Designing a nanobody against an exosome protein from Methanosarcinales

Target sequence: MFHYIHLRTSAQATEDPEKVRSALKLLLPPPGRLAKKDSITVHETITTGYHANPIIVMEAELKQNKDCQYLVDRIREHLGPAGISQLAAELENRVDDDCNLYIRFNKQEAYLGKLMTTTKSDSILIRIKIKAYPARPKNTIQIARSLLGVGE

Starting nanobody sequence: DVQLVESGGGLVQPGGSLRLSCAASGRIFSNFDIGWFRQAPGKEREFVVAIGVDGSTYDAVSLEGRFTISRDNAKNTVYLQINSLRPEDTAVYYCASGFFAGDDEHFLPEFMDYWGQGTLVTVSS

Folding the sequences together gives this model.
């Protein structure tokens, strides 16, 4: 049901990078639960701007169905039925024309072990590329509802 | 693919003003940070200004506040107001969406996921 899942976040100059790494890892399978050895690599890019302190952009891509399912199961566990129902009500605004589902999580709450959705730019961005046939928003939304366990 | 469509480019005189629009297709707008970049002939693409999903704004220090960005979520549109136009502002202006990576304007083209086709601004000398 997944093509892939992409995660992106950053450690801004005022943040502890290890806390941001811990927040990102809340969504990832631990090493003993990976679909394949090294199936997930967290890529870090250090950026420096015209006047800026270093910023670390952290990205991961999950291509194995088992790893993608783990992430979705983690989201369902942390949000619970009420949180999933609320997320499902927003799917019209979270699914694009290219079969992507977008969710942002609060970085600080994730560091503390809690997934909470956010509308802030300073977030963990999750992009789920859904296999939909035909590849249309209405079909993608139906599959997204199924993945999230809406009504379960 | 997600579509970003720029409009409002044209020929203006030095000292004039121009307003560019970036219309986002459908469902993308509320999930992305949106920024403006420009590319003059023979130059690298450079960051101009951006607005986050939460309405926070970021601008390139070298532009000294001549560029103002705003966001209309009801219309899925971002606006770029350019004031006090100078001949060196002549460029193709691109709207882009993606993930912003800092407190202070470290917006790099390689972290933008989607790009518009651009709109030409010409400032006559």

The site spans a set of target strands bearing Arg8, Tyr102, Arg104 and Leu125. Around them lie a partly acidic stretch from Glu92 to Asp97, a loop holding Tyr50 and His51, and another from Thr119 to Asp122. All structures and outcomes here are computed, with no experiment behind them.

Numbering runs sequentially along each chain and follows no antibody scheme. From here on, residues belong to the nanobody unless marked as the target's. Each mutant is made from, and compared with, the template: the best design so far, initially the starting nanobody.

What is the net effect on binding of aspartate in place of Phe99, in the binding loop CDR3?

Prediction: A net loss. Phe99 rests against target Leu125, and the mutant has no reliable bound structure. A small, charged side chain is probably a poor partner for that hydrophobic surface.

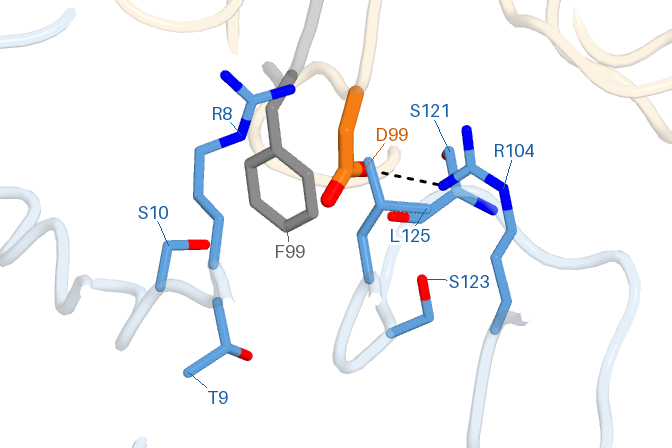
Aspartate (orange) in place of Phe99 (gray), with target residues including Arg8, Arg104 and Leu125 in blue. Only one of the repeated predictions is pictured each time, with dashes for its possible hydrogen bonds; the text counts only contacts that most of the models share.

Could glutamate in place of Asp54 in CDR2, with leucine in place of Gly102 in CDR3, cost the binder some grip?

Prediction: No, the grip stays about as before. Glu54 keeps the contact with target Lys120 and adds hydrogen bonding to target Ser121, while Leu102, like the glycine, only grazes the surface. The added contacts bring no clear benefit, and the template stands.

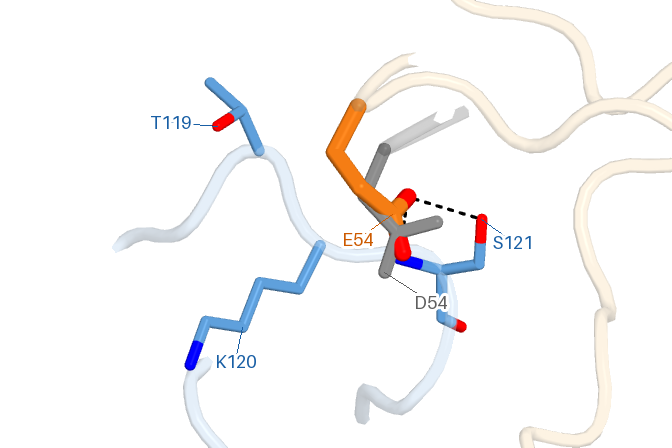
Glutamate in place of Asp54, with target Thr119, Lys120 and Ser121.

If serine in place of Asp33 in CDR1 and glutamate in place of Asp104 in CDR3 were the only differences, would binding remain the same?

Prediction: Yes, roughly. Ser33 gives up a salt bridge to target Arg104 and a hydrogen bond to target Ser121, while the longer Glu104 reaches target Tyr50. Losses and gains may cancel, and neither change is kept.

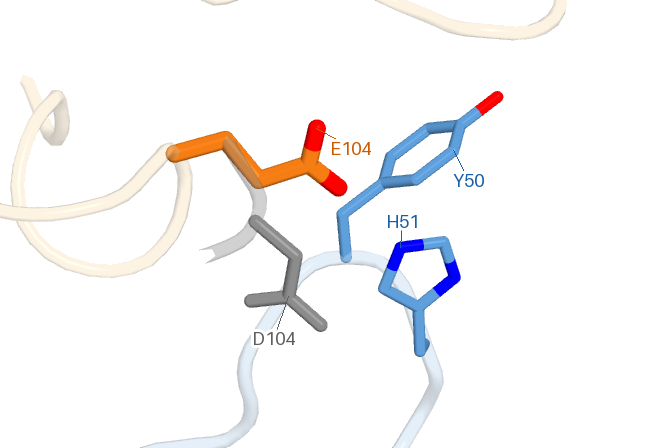
Glutamate in place of Asp104, with target Tyr50 and His51 and the template overlaid on the new pose.

What is the net effect of glycine in place of Asp33, together with serine in place of Gly52 in CDR2?

Prediction: A loss in binding. No convincing complex emerges. Glycine cannot pair with target Arg104, but the previous mutant tolerates losing that salt bridge, so extra flexibility or crowding by Ser52 near target Ser121 may contribute.

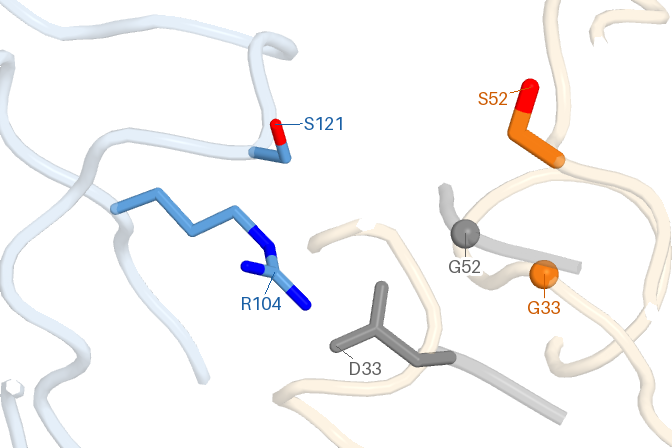
Glycine in place of Asp33 and serine in place of Gly52, with target Arg104 and Ser121.

Could tryptophan in place of Arg27 in CDR1, with lysine in place of Phe99, weaken the binder's hold?

Prediction: Yes, the hold loosens, and the binder's placement becomes uncertain. Arg27 forms a salt bridge with target Glu92 and hydrogen bonds to nearby backbone. Tryptophan lacks its charge, while lysine brings a charge toward target Leu125. Either could be responsible.

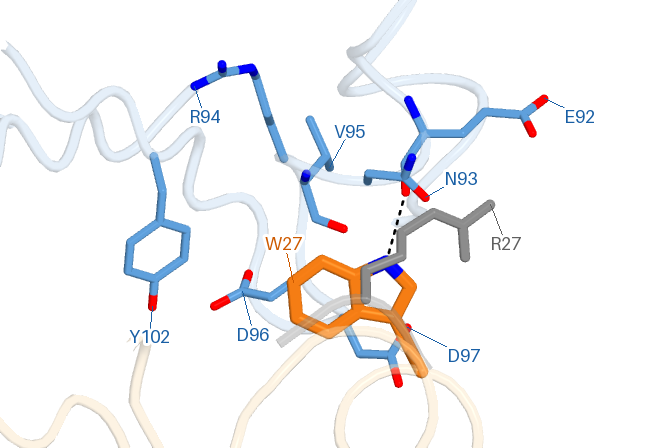
Tryptophan in place of Arg27, with target Glu92 through Asp97.

With leucine in place of Phe99 and asparagine in place of Gly102, would binding remain the same?

Prediction: No, it would decrease. There is no dependable structure to inspect. Leucine may be unable to match the ring's fit against target Leu125, but an effect of Asn102 near target Gln12 cannot be excluded.

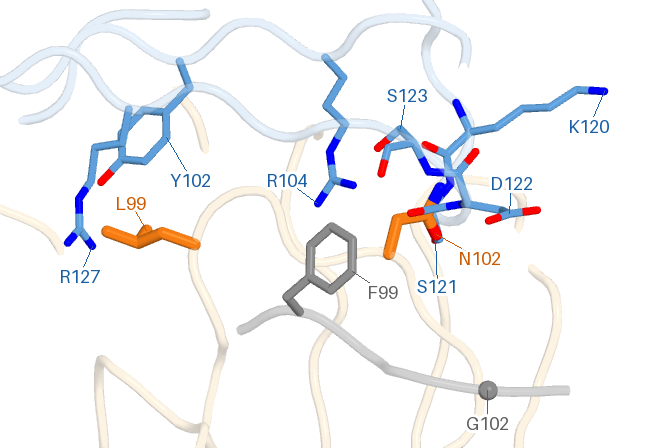
Leucine in place of Phe99 and asparagine in place of Gly102, overlaid on the template's pose, with target Tyr102, Arg104 and Ser123.

What is the net effect of proline in place of Asn31 in CDR1 and leucine in place of Val53 in CDR2?

Prediction: A net gain in binding. Position 31 trades a hydrogen bond to the backbone of target Asn93 for packing against target Tyr102, and its own backbone bonds to target Arg104. Leu53 still meets target Arg104 but shifts from target Ser121 to Thr119. Better nonpolar packing may explain the gain, though neither change is tested alone. Both enter the template.

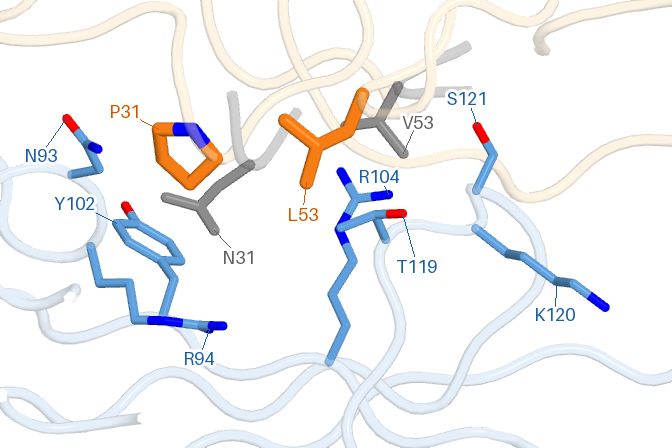
Proline in place of Asn31 and leucine in place of Val53, with target Asn93, Tyr102, Arg104 and Thr119.

Could asparagine in place of Asp103 in CDR3 cost the binder some grip?

Prediction: Yes, the grip loosens. Asp103 skims the target's Tyr50 loop and Gln12. Asn103 hydrogen bonds to that glutamine, but Glu105 loses its bond to target His51. The negative charge may help position CDR3.

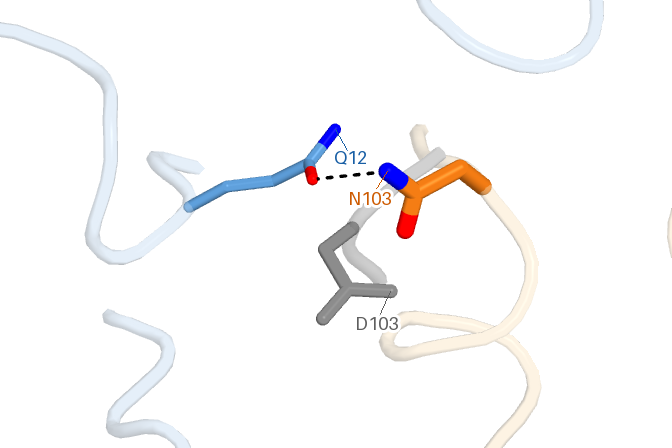
Asparagine in place of Asp103, with target Gln12 and the template overlaid on the new pose.

If tyrosine in place of Asp54 were the only difference, would binding remain the same?

Prediction: No, it would fall sharply. Asp54 now lies against target Thr119, their backbones hydrogen bonded, and the mutant cannot be placed with confidence. Since an earlier mutant tolerates glutamate, the ring's bulk or the missing charge may be at fault.

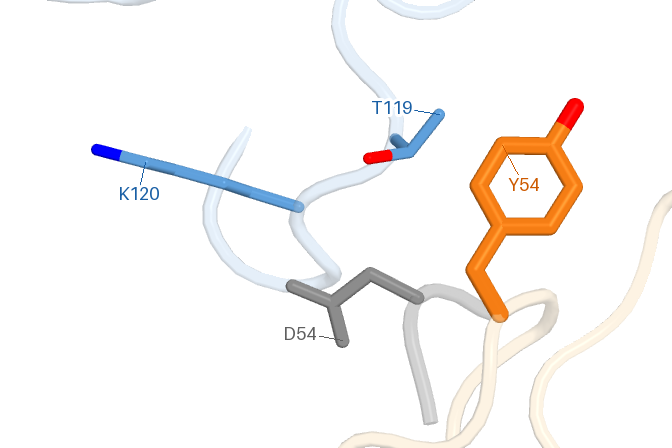
Tyrosine in place of Asp54, with target Thr119 and Lys120.

What is the net effect of isoleucine in place of Pro31?

Prediction: A gain in binding. Ile31 retains the contacts with target Tyr102 and Arg104 and also reaches target Arg94 and Asp96, suggesting that its branched side chain fills the space better. Arg27 gains a salt bridge to target Asp97. This mutant becomes the template.

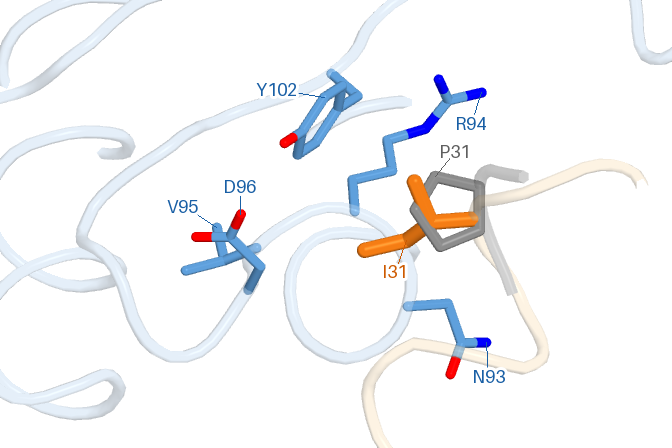
Isoleucine in place of Pro31, with target Arg94, Asp96 and Tyr102.

Could threonine in place of Gly102 weaken the binder's hold?

Prediction: Yes, the hold weakens. Where glycine makes only glancing contact, threonine hydrogen bonds to target Gln12 and presses against target Ile55. However, Tyr58, Phe100 and Glu110 lose contacts with target Ser121, Asp122 and Thr47, respectively. The local gain may come at the expense of the wider fit.

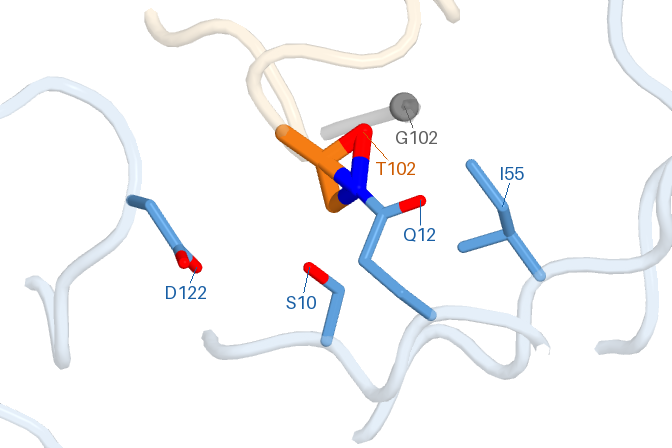
Threonine in place of Gly102, with target Ser10, Gln12 and Ile55.

With lysine in place of Ser56 in CDR2 and glycine in place of His106 in CDR3, would binding remain the same?

Prediction: No, it would increase. Position 56 makes no lasting contact before or after. Gly106 gives up histidine's packing against target Tyr50 and His51, but Asp103 now meets that tyrosine and Asp104 hydrogen bonds to target His51. Glycine may let the loop settle, although its effect is not isolated. Both changes are carried forward.

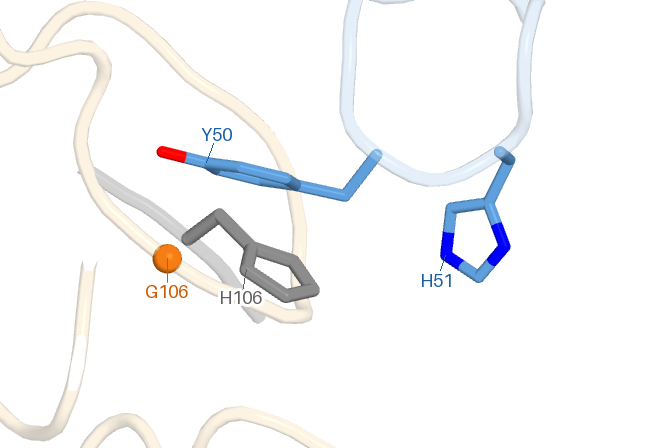
Glycine in place of His106, with target Tyr50 and His51.

What is the net effect of aspartate in place of Glu105 in CDR3?

Prediction: A large loss in binding. Asp105 keeps glutamate's contacts with target Tyr50 and His51 and adds hydrogen bonds to their backbone, yet Ile31 parts from target Asp96 and Tyr58 from target Ser121. The shorter side chain may draw the binder toward one edge of the site.

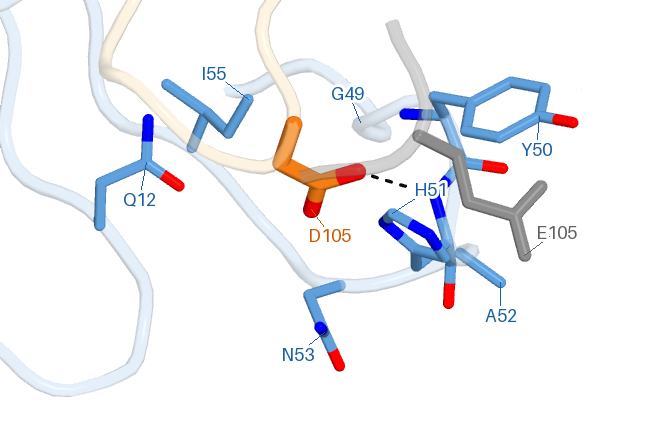
Aspartate in place of Glu105, with target Gly49, Tyr50 and His51 and the template overlaid on the new pose.

Could leucine in place of Asp103 and lysine in place of Glu110, both in CDR3, cost the binder some grip?

Prediction: Yes, a great deal. Leu103 leaves target Tyr50 and His51 for target Gln12 and Asp122, and Lys110 loses glutamate's hydrogen bond to target Thr47. Both changes remove an acidic hydrogen bond acceptor, and their shares of the loss are unknown.

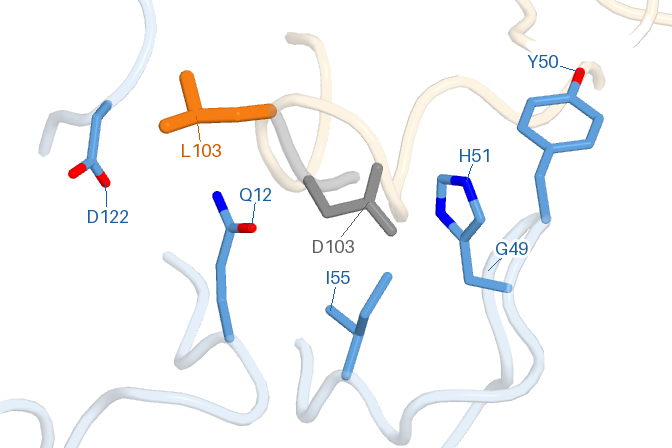
Leucine in place of Asp103, with target Gln12, Tyr50, His51 and Asp122.

With leucine in place of Ser30 in CDR1 and phenylalanine in place of Leu53, would binding remain the same?

Prediction: No, it would drop steeply. Ser30 hydrogen bonds to the backbone of target Asn93, whereas Leu30 finds no stable partner. Phe53 stays on target Arg104 and adds target Thr119 and Ser121, but Tyr58 loses that serine. The missing hydroxyl, the larger ring or both could matter.

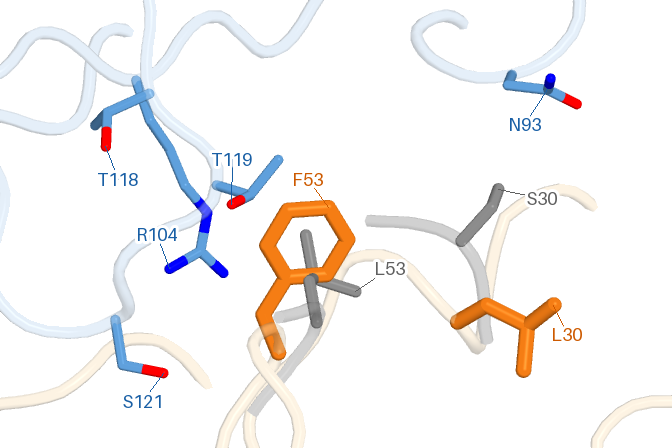
Leucine in place of Ser30 and phenylalanine in place of Leu53, with target Asn93, Arg104, Thr119 and Ser121.

What is the net effect of isoleucine in place of Phe99?

Prediction: A net loss in binding. Phe99 now spreads across target Arg8, Arg104 and Ser123 through Leu125. Isoleucine keeps the backbone hydrogen bond to target Arg8, but its packing shrinks to target Arg104 and Leu125. This surface seems to need a broad ring as well as hydrophobicity.

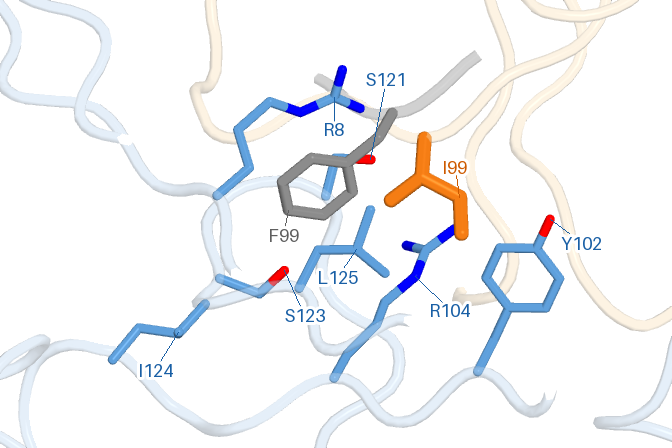
Isoleucine in place of Phe99, with target Arg8, Arg104 and Ser123 through Leu125.

Could asparagine in place of Gly106 and alanine in place of Pro109, both in CDR3, loosen the binder's grip?

Prediction: Yes, it loosens. Neither position makes much contact before or after, but Asp103, Asp104 and Glu105 lose interactions with target Tyr50 or His51. Glycine, proline or both probably support the loop shape that presents these acids.

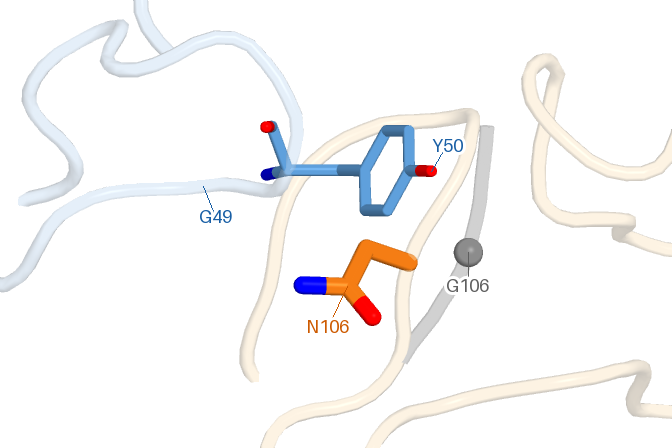
Asparagine in place of Gly106, with target Gly49 and Tyr50.

The best design carries isoleucine in place of Asn31, leucine in place of Val53, lysine in place of Ser56 and glycine in place of His106. It is predicted to bind far better than the starting nanobody, with a confidently modelled interface.

Final sequence: DVQLVESGGGLVQPGGSLRLSCAASGRIFSIFDIGWFRQAPGKEREFVVAIGLDGKTYDAVSLEGRFTISRDNAKNTVYLQINSLRPEDTAVYYCASGFFAGDDEGFLPEFMDYWGQGTLVTVSS

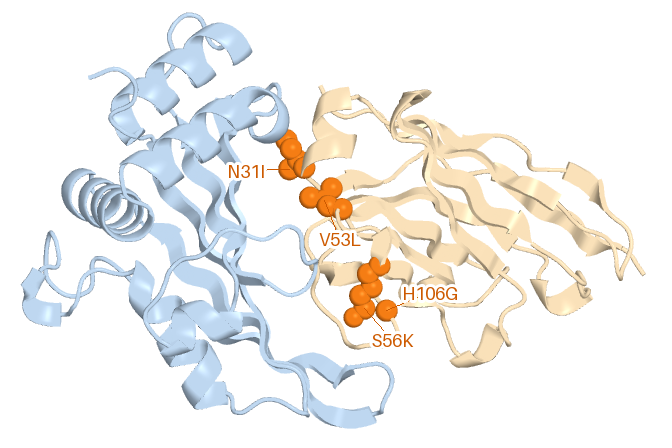
The final complex, with the target pale blue, the binder pale orange and side chains that differ from the start as orange spheres.

Over the target's strands, the predictions favor an aromatic ring at position 99 and aliphatic side chains at 31 and 53, with isoleucine preferred at 31 against target Tyr102. Polar contacts surround this core: Arg27 pairs with target Glu92 and Asp97, Ser30 bonds to target Asn93, Tyr58 bonds to target Ser121, and Asp54 sits against target Thr119. Asp33 pairs with target Arg104, though one mutant does about as well without it.

At target Tyr50 and His51, the predictions favor the acidic run of Asp103, Asp104 and Glu105 followed by glycine, with Glu110 bonding to nearby target Thr47. They argue against aspartate or isoleucine at 99, tyrosine at 54, threonine at 102, removing the charge at 103 and shortening Glu105. A new hydrogen bond is no guarantee of better predicted binding, so judge each change by what happens across the whole interface.